# Designing a nanobody against uroporphyrinogen-III synthase

The nanobody covers a surface of Bradyrhizobium uroporphyrinogen-III synthase formed by two helices and the neighbouring strands and loops, where hydrophobic side chains lie beside acidic ones. All structures and binding outcomes here are computed, not measured.

Target sequence: MVALVLARPEINSLSDLNNKNIAITEKQSASSGRVSAALMAAGAAEVQFSEVKTSAIDRLMSGEVAAAVLLASREAADLFPELAGFRTFRVPLTQKARL

Starting nanobody: QVQLQESGGGLVQAGGSLRLTCALSERLSSYYILGWFRQPPGKEREFVASLFLRNGATHYTDSVKGRFTISRDNAENTLYLQMNSLKTEDTAVYYCAAVDVNGPLDSEDSVYWGQGTQVTVSS

Predicted structure:
């Protein structure tokens, strides 16, 4: 299980998401604590989740958020291409992050 | 529920070419990513290539870059893998795959799989 973080091009590392809005679907929002903990461990101490009903990717592509988070199995994650004009980060969720 | 059926596998000499075809049972929305995986003998299934329907973006594993090309035909609901300059290391069962980026992604059932087609590259 991984969190795919699809981000705008100005995001060069996960720590650049500090104080940014990040889209997550309502179906995945129950895992936002695990994602937030993993982002904190990577240096993004504060992120603001925007829960969306339909498509986190659409919110990213429209410019409404700095990144979209998708929780995926490893094989589903492998299918995600490097989208032109966006950055992709993979954050493992196989361990409990420290608070 | 989409069903995927691979074809076009077979025996080919090293340096040769082969085109794999994946027939899709229905038209998929632009929020799907289509792709190919392969399982070499005695190894785990590994990623080969993908194509995002929304914008045509592609991704390839390093060992196939410049030799393999993923493409699709909208009118025929068909995904292709053109494999050129084949090597014995490319011997595997090839699987086509599909995932909806707006669907659940966090279970083993998130990816739709074909049944696979055998590719054997002889020296």
């Amino acid at each position: 299980m991984v969190a795919l973080v699809l981000a705008r091009p100005e995001i060069n590392s996960l720590s650049d998401l500090n104080n940014k809005n990040i889209a997550i679907t309502e179906k995945q929002s129950a895992s936002s604590g695990r994602v937030s903990a993993a982002l904190m461990a990577a240096g993004a101490a504060e992120v603001q989740f925007s829960e969306v009903k339909t498509s986190a990717i659409d919110r990213l592509m429209s410019g409404e958020v700095a990144a979209a988070v998708l929780l995926a199995s490893r094989e589903a994650a492998d299918l995600f291409p490097e989208l032109a004009g966006f950055r992709t980060f993979r954050v493992p969720l196989t361990q409990k992050a420290r608070l | 529920q989409v069903q995927l059926q691979e074809s076009g596998g077979g025996l080919v000499q090293a340096g040769g070419s082969l085109r794999l075809t994946c027939a899709l049972s229905e038209r998929l929305s632009s929020y799907y990513i289509l792709g190919w995986f392969r399982q070499p003998p005695g190894k785990e299934r590994e990623f080969v290539a993908s194509l995002f329907l929304r914008n045509g973006a592609t991704h390839y594993t390093d060992s196939v870059k410049g030799r393999f090309t993923i493409s699709r035909d909208n009118a025929e609901n068909t995904l292709y893998l053109q494999m050129n300059s084949l090597k014995t290391e490319d011997t595997a069962v090839y699987y086509c795959a599909a995932v909806d980026v707006n669907g659940p992604l966090d279970s083993e059932d998130s990816v739709y799989w074909g049944q696979g087609t055998q590719v054997t590259v002889s020296s």

Numbering runs sequentially along each chain, without an antibody scheme. Residues belong to the binder unless marked as the target's. Each design mutates the baseline, the best binder so far.

## Serine 50 to aspartate, leucine 105 to isoleucine, serine 107 to asparagine

Q: True or false: these mutations strengthen predicted binding.

A: False; it is essentially unchanged, and the baseline stays. In CDR2, Asp50 gives up serine's hydrogen bond to the target's Leu79 backbone and meets its Ala84. The pose shifts, and Ile105 in CDR3 adds a backbone hydrogen bond with target Leu71, perhaps compensating.

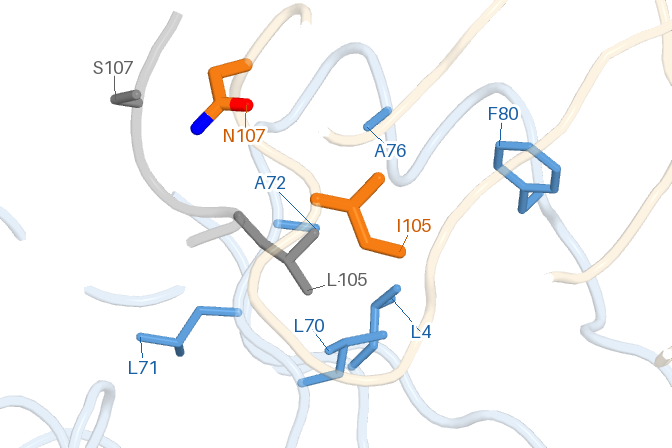
Leucine 105 to isoleucine and serine 107 to asparagine (old gray, new orange), with target Leu71, Ala72 and Ala76 (blue). Here and below, any dashes link polar atoms that lie close in one sampled model; the description keeps to bonds found in a majority of the models.

## Arginine 54 to glycine, aspartate 106 to glutamate

Q: Could this pair cost the binder some grip?

A: No, the modelled grip stays about as before. Gly54 in CDR2 loses a salt bridge to target Asp58, suggesting that bridge is dispensable. Glu106 in CDR3 still rests against target Met1.

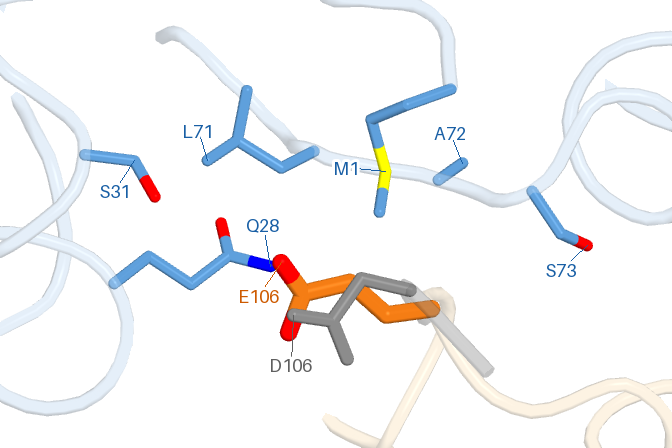
Aspartate 106 to glutamate, with target Met1 and Leu71.

## Serine 50 to tyrosine, phenylalanine 52 to asparagine

Q: Should I prioritize this pair when choosing binders to make?

A: No; predicted binding falls sharply. In the baseline, Ser50 bonds to target Leu79, and Phe52 covers target Pro81 and Leu83. Crowding and lost hydrophobic contact are plausible causes, but no reliable structure emerges to check.

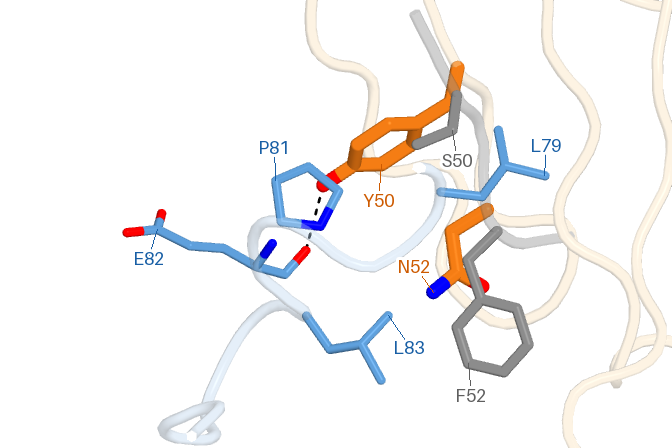
Serine 50 to tyrosine and phenylalanine 52 to asparagine, with target Leu79, Pro81 and Leu83.

## Isoleucine 33 to arginine, phenylalanine 52 to leucine, asparagine 55 to histidine

Q: True or false: this trio strengthens binding.

A: False; computed binding weakens. Arg33 in CDR1 hydrogen-bonds to the target backbone but brings charge beside target Leu79 and Phe80. Leu52 only grazes target Leu83. Either may outweigh His55's new contact with target Met61.

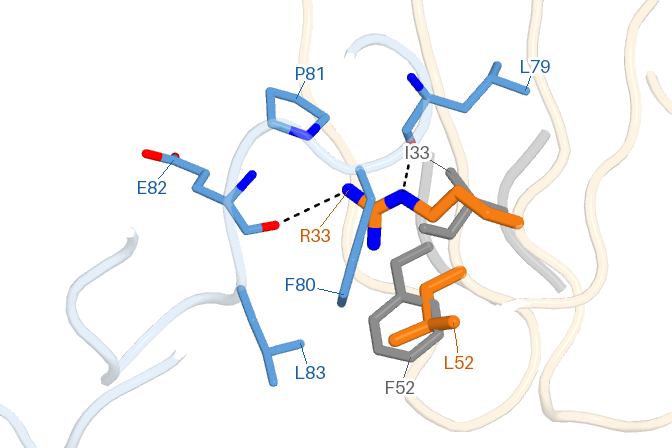
Isoleucine 33 to arginine and phenylalanine 52 to leucine, with target Leu79, Phe80 and Leu83.

## Serine 107 to tyrosine

Q: Could this mutation loosen the grip?

A: No, the predicted grip holds steady. Serine only brushes target Ser73, and tyrosine finds no lasting partner, so this CDR3 position seems to contribute little.

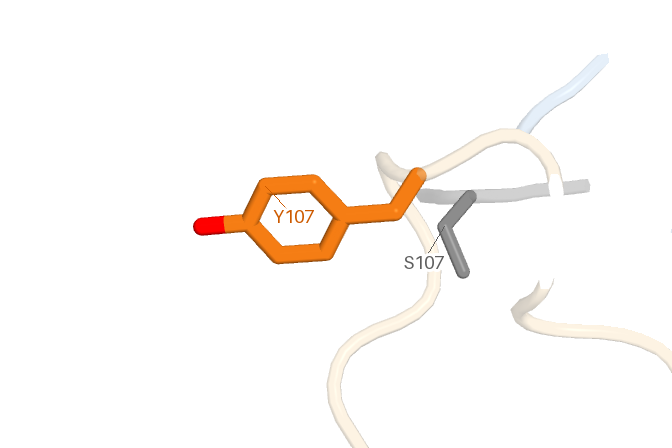
Serine 107 to tyrosine, with no target residue near enough to draw.

## Asparagine 55 to proline, asparagine 102 to serine, leucine 105 to asparagine

Q: Should I prioritize this combination?

A: No, deprioritize it; expected binding falls. Ser102 loses the hydrogen bond to target Ser55, and polar Asn105 abandons target Ala72, Ser73 and Phe80. The binder shifts, and Pro55's contact with target Met61 apparently cannot compensate.

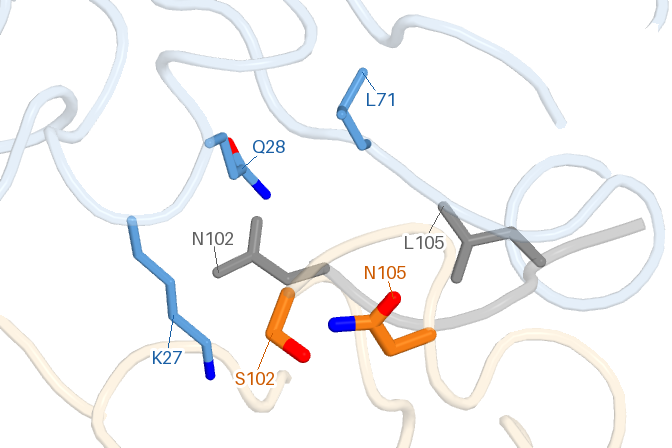
Leucine 105 to asparagine and asparagine 102 to serine, old binder overlaid on the new pose, with target Lys27, Gln28 and Leu71.

## Phenylalanine 52 to tyrosine

Q: True or false: this mutation improves binding.

A: False; predicted binding hardly changes. Tyr52 keeps contact with target Pro81, though not with its Leu83. Either aromatic ring seems to serve.

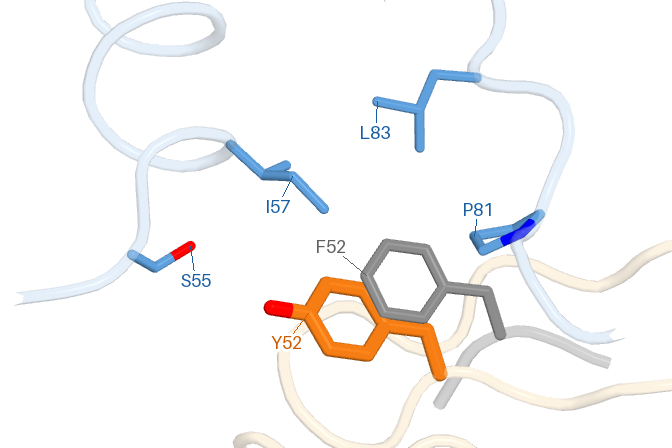
Phenylalanine 52 to tyrosine, with target Ile57, Pro81 and Leu83.

## Arginine 54 to leucine, valine 111 to isoleucine

Q: Could these mutations cost some grip?

A: No, the modelled grip tightens, and this becomes the baseline. Leu54 trades the salt bridge with target Asp58 for hydrophobic contact with target Met61. In CDR3, the larger Ile111 keeps target Ala76 and exchanges target Leu79 for Glu75. Better packing may explain the gain, but neither mutation is tested alone.

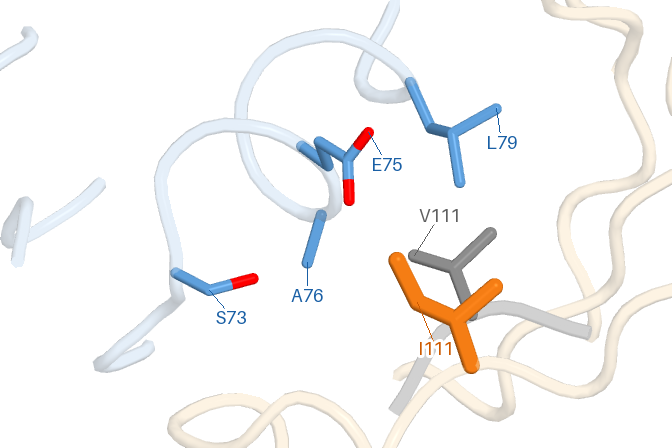
Valine 111 to isoleucine, with target Glu75, Ala76 and Leu79.

## Tyrosine 31 to arginine, isoleucine 33 to leucine

Q: Does this CDR1 pair deserve priority?

A: No; predicted binding drops. Tyr31 hydrogen-bonds to target Asp58, which Arg31 scarcely reaches despite its complementary charge. Leu33 preserves contact with target Leu79 and Phe80, making the lost tyrosine the likelier cause.

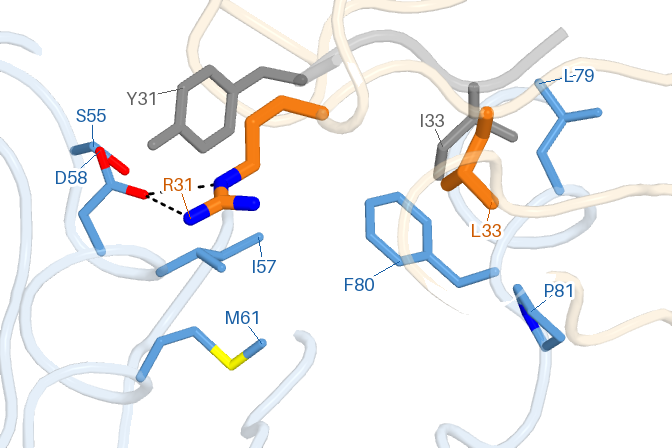
Tyrosine 31 to arginine and isoleucine 33 to leucine, with target Asp58, Leu79 and Phe80.

## Tyrosine 31 to asparagine, valine 99 to glycine, aspartate 106 to glutamate

Q: True or false: these mutations strengthen binding.

A: False; computed binding gets much weaker. Asn31 lets go of target Asp58, and Gly99 in CDR3 has no side chain to cover target Leu79. These losses probably outweigh Glu106's added contact with target Leu71.

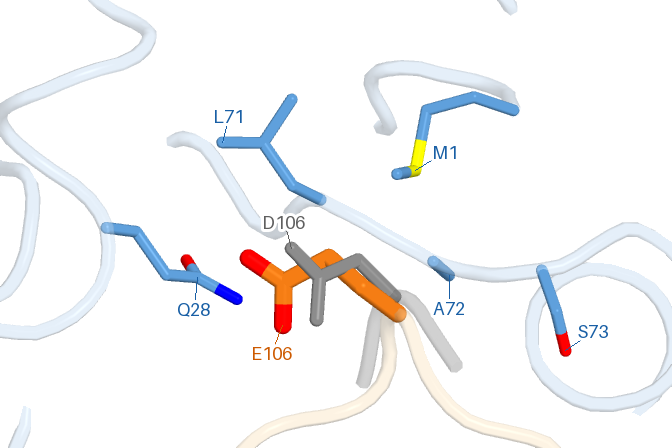
Aspartate 106 to glutamate, with target Met1 and Leu71.

## Asparagine 102 to aspartate

Q: Could this mutation cost some grip?

A: Yes, the predicted grip loosens. Asp102 still touches target Ser55 but loses the hydrogen bond, possibly leaving its charge without a partner.

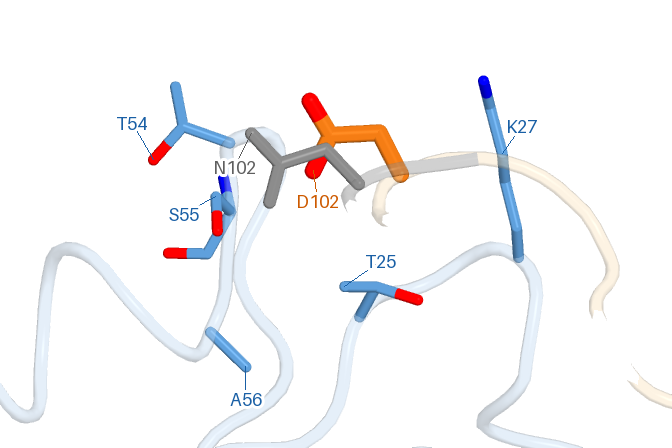
Asparagine 102 to aspartate, with target Lys27, Ser55 and Ala56.

## Asparagine 55 to phenylalanine

Q: Should I prioritize this mutation?

A: Yes; predicted binding rises, and Phe55 joins the baseline. Asparagine only skims target Leu83, whereas the ring nestles among the target's Ile57, Met61, Leu83 and Phe86. It appears to fill an underused hydrophobic patch.

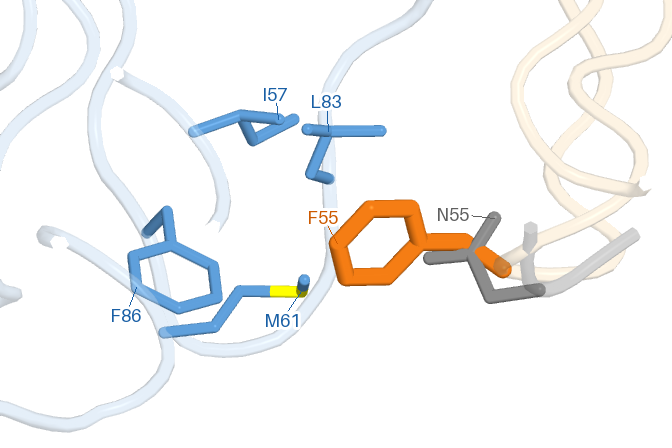
Asparagine 55 to phenylalanine, with target Ile57, Met61, Leu83 and Phe86.

## Serine 50 to tyrosine, histidine 59 to phenylalanine, aspartate 106 to leucine

Q: True or false: this trio improves binding.

A: False; modelled binding weakens greatly. Tyr50 bonds to the target backbone at Glu82 and Ala84 instead of Leu79. Phe59 keeps target Pro81 and Leu106 gains backbone bonds, but the binder shifts, parting framework Phe37 and Arg45 from target Glu75. Tyrosine's bulk may force that move.

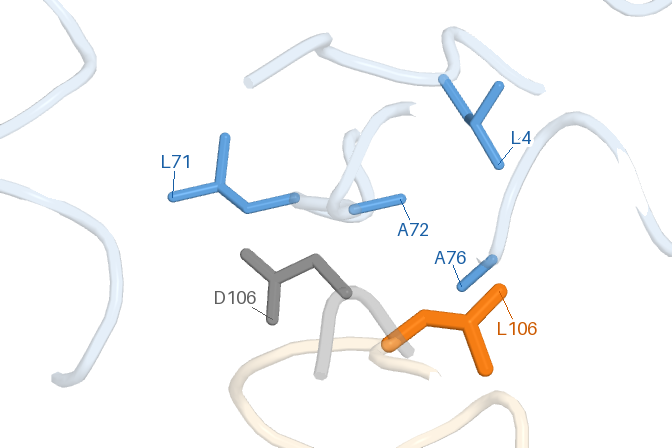
Aspartate 106 to leucine, old binder overlaid on the new pose, with target Leu71 and Ala72.

## Asparagine 102 to aspartate, serine 107 to asparagine, serine 110 to aspartate

Q: Could these CDR3 mutations loosen the grip?

A: No, the computed grip tightens, and all three enter the baseline. Asp110 hydrogen-bonds to the side chain and backbone of target Ser73, where Ser110 makes no lasting contact. Asp102 now bonds to the target's Ser55 and Ala56 backbone, while Asn107 stays unengaged. Since Asp102 alone is unfavorable on an earlier baseline, its value probably depends on its surroundings.

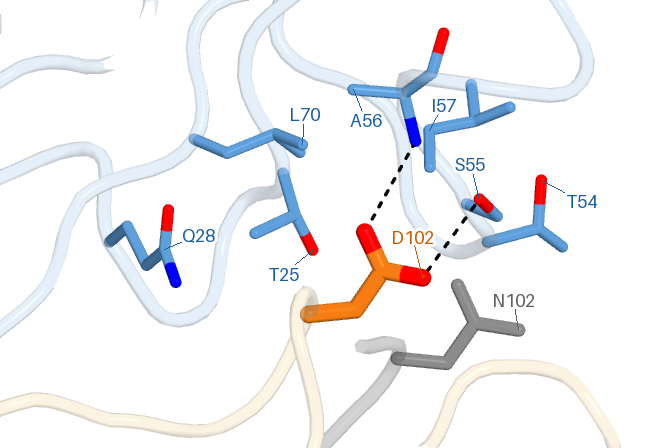
Asparagine 102 to aspartate, with target Gln28, Ser55 and Ala56.

## Isoleucine 33 to methionine, glycine 35 to aspartate, aspartate 110 to serine

Q: Should I prioritize this set?

A: No; expected binding falls steeply, and no trustworthy pose shows why. Asp35 may push charge against target Leu79, beside Ile33's usual packing, and Ser110 may forfeit the bonds to target Ser73.

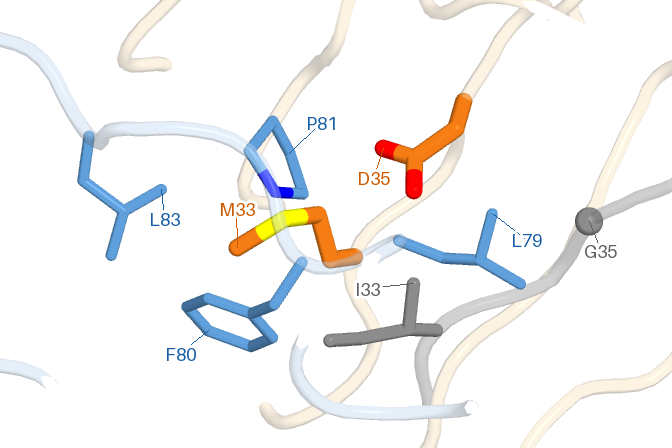
Isoleucine 33 to methionine and glycine 35 to aspartate, with target Leu79 and Phe80.

## Phenylalanine 55 to methionine, aspartate 102 to leucine, aspartate 110 to glutamine

Q: True or false: these mutations strengthen binding.

A: False; predicted binding is far weaker. Met55 misses target Phe86, Leu102's side chain cannot hydrogen-bond to target Ser55, and Gln110 leaves target Ser73. Each loss may contribute.

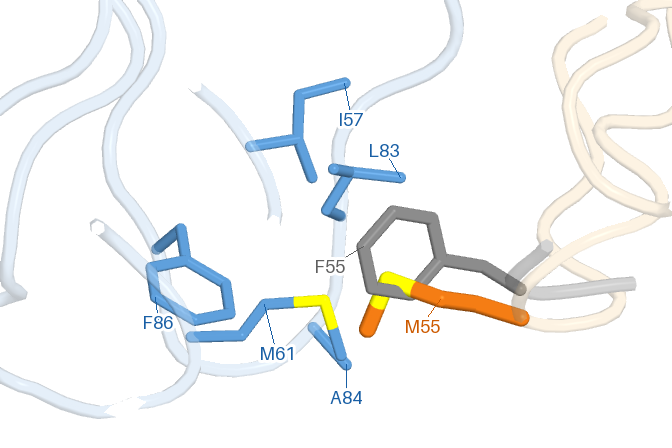
Phenylalanine 55 to methionine, with target Met61, Leu83 and Phe86.

## Aspartate 102 to serine, leucine 105 to isoleucine

Q: Could this pair cost some grip?

A: Yes, the modelled grip loosens. The shorter Ser102 loses the bonds to target Ser55 and Ala56, and the neighbouring backbone releases target Gln28. Ile105 exchanges the target's Met1 and Leu71 for its Ser73 and Ala76. The lost polar network seems the likelier cause.

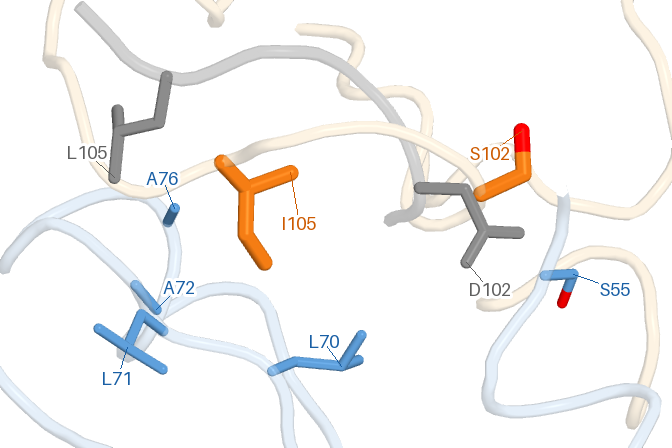
Aspartate 102 to serine and leucine 105 to isoleucine, old binder overlaid on the new pose, with target Ser55, Leu71 and Ala72.

## The overall best design

The best design carries Leu54, Phe55, Asp102, Asn107, Asp110 and Ile111. It is predicted to bind far better than the start, with a confidently modelled interface.

Final sequence: QVQLQESGGGLVQAGGSLRLTCALSERLSSYYILGWFRQPPGKEREFVASLFLLFGATHYTDSVKGRFTISRDNAENTLYLQMNSLKTEDTAVYYCAAVDVDGPLDNEDDIYWGQGTQVTVSS

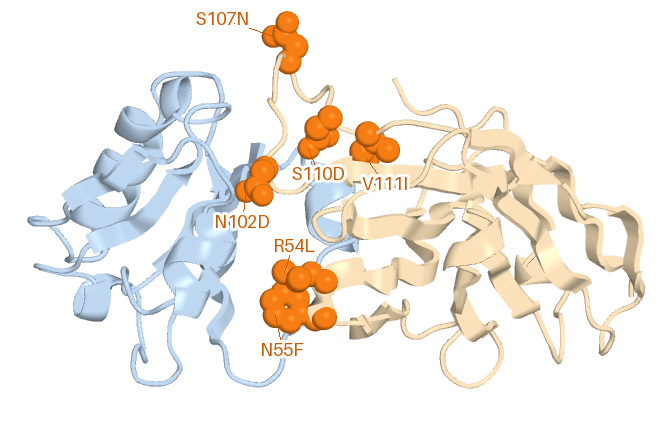
The final complex, with target pale blue, binder pale orange and mutated side chains as orange spheres.

## What this target wants

The predictions favor hydrophobic cover for the target's Leu79 to Pro81, supplied by binder Ile33, Phe37, Phe47, Val99 and an aromatic residue at 52, with small Gly35 and Ser50 alongside. Phe55, against the patch around target Met61 and Phe86, is the only gain traced to a single mutation. Leu54 and Ile111 are favored as a pair, and position 105 seems best kept hydrophobic.

Around this core, the models favor polar partners: Tyr31 for target Asp58, Arg45 for target Glu75, and Asp102 together with Asp110 for target Ser55 and Ser73.

They disfavor introducing Asp102 alone. Judging from combined mutations, they also argue against bulk at 50, charge at 33 or 35, glycine at 99, and removing the rings at 31, 52 or 55.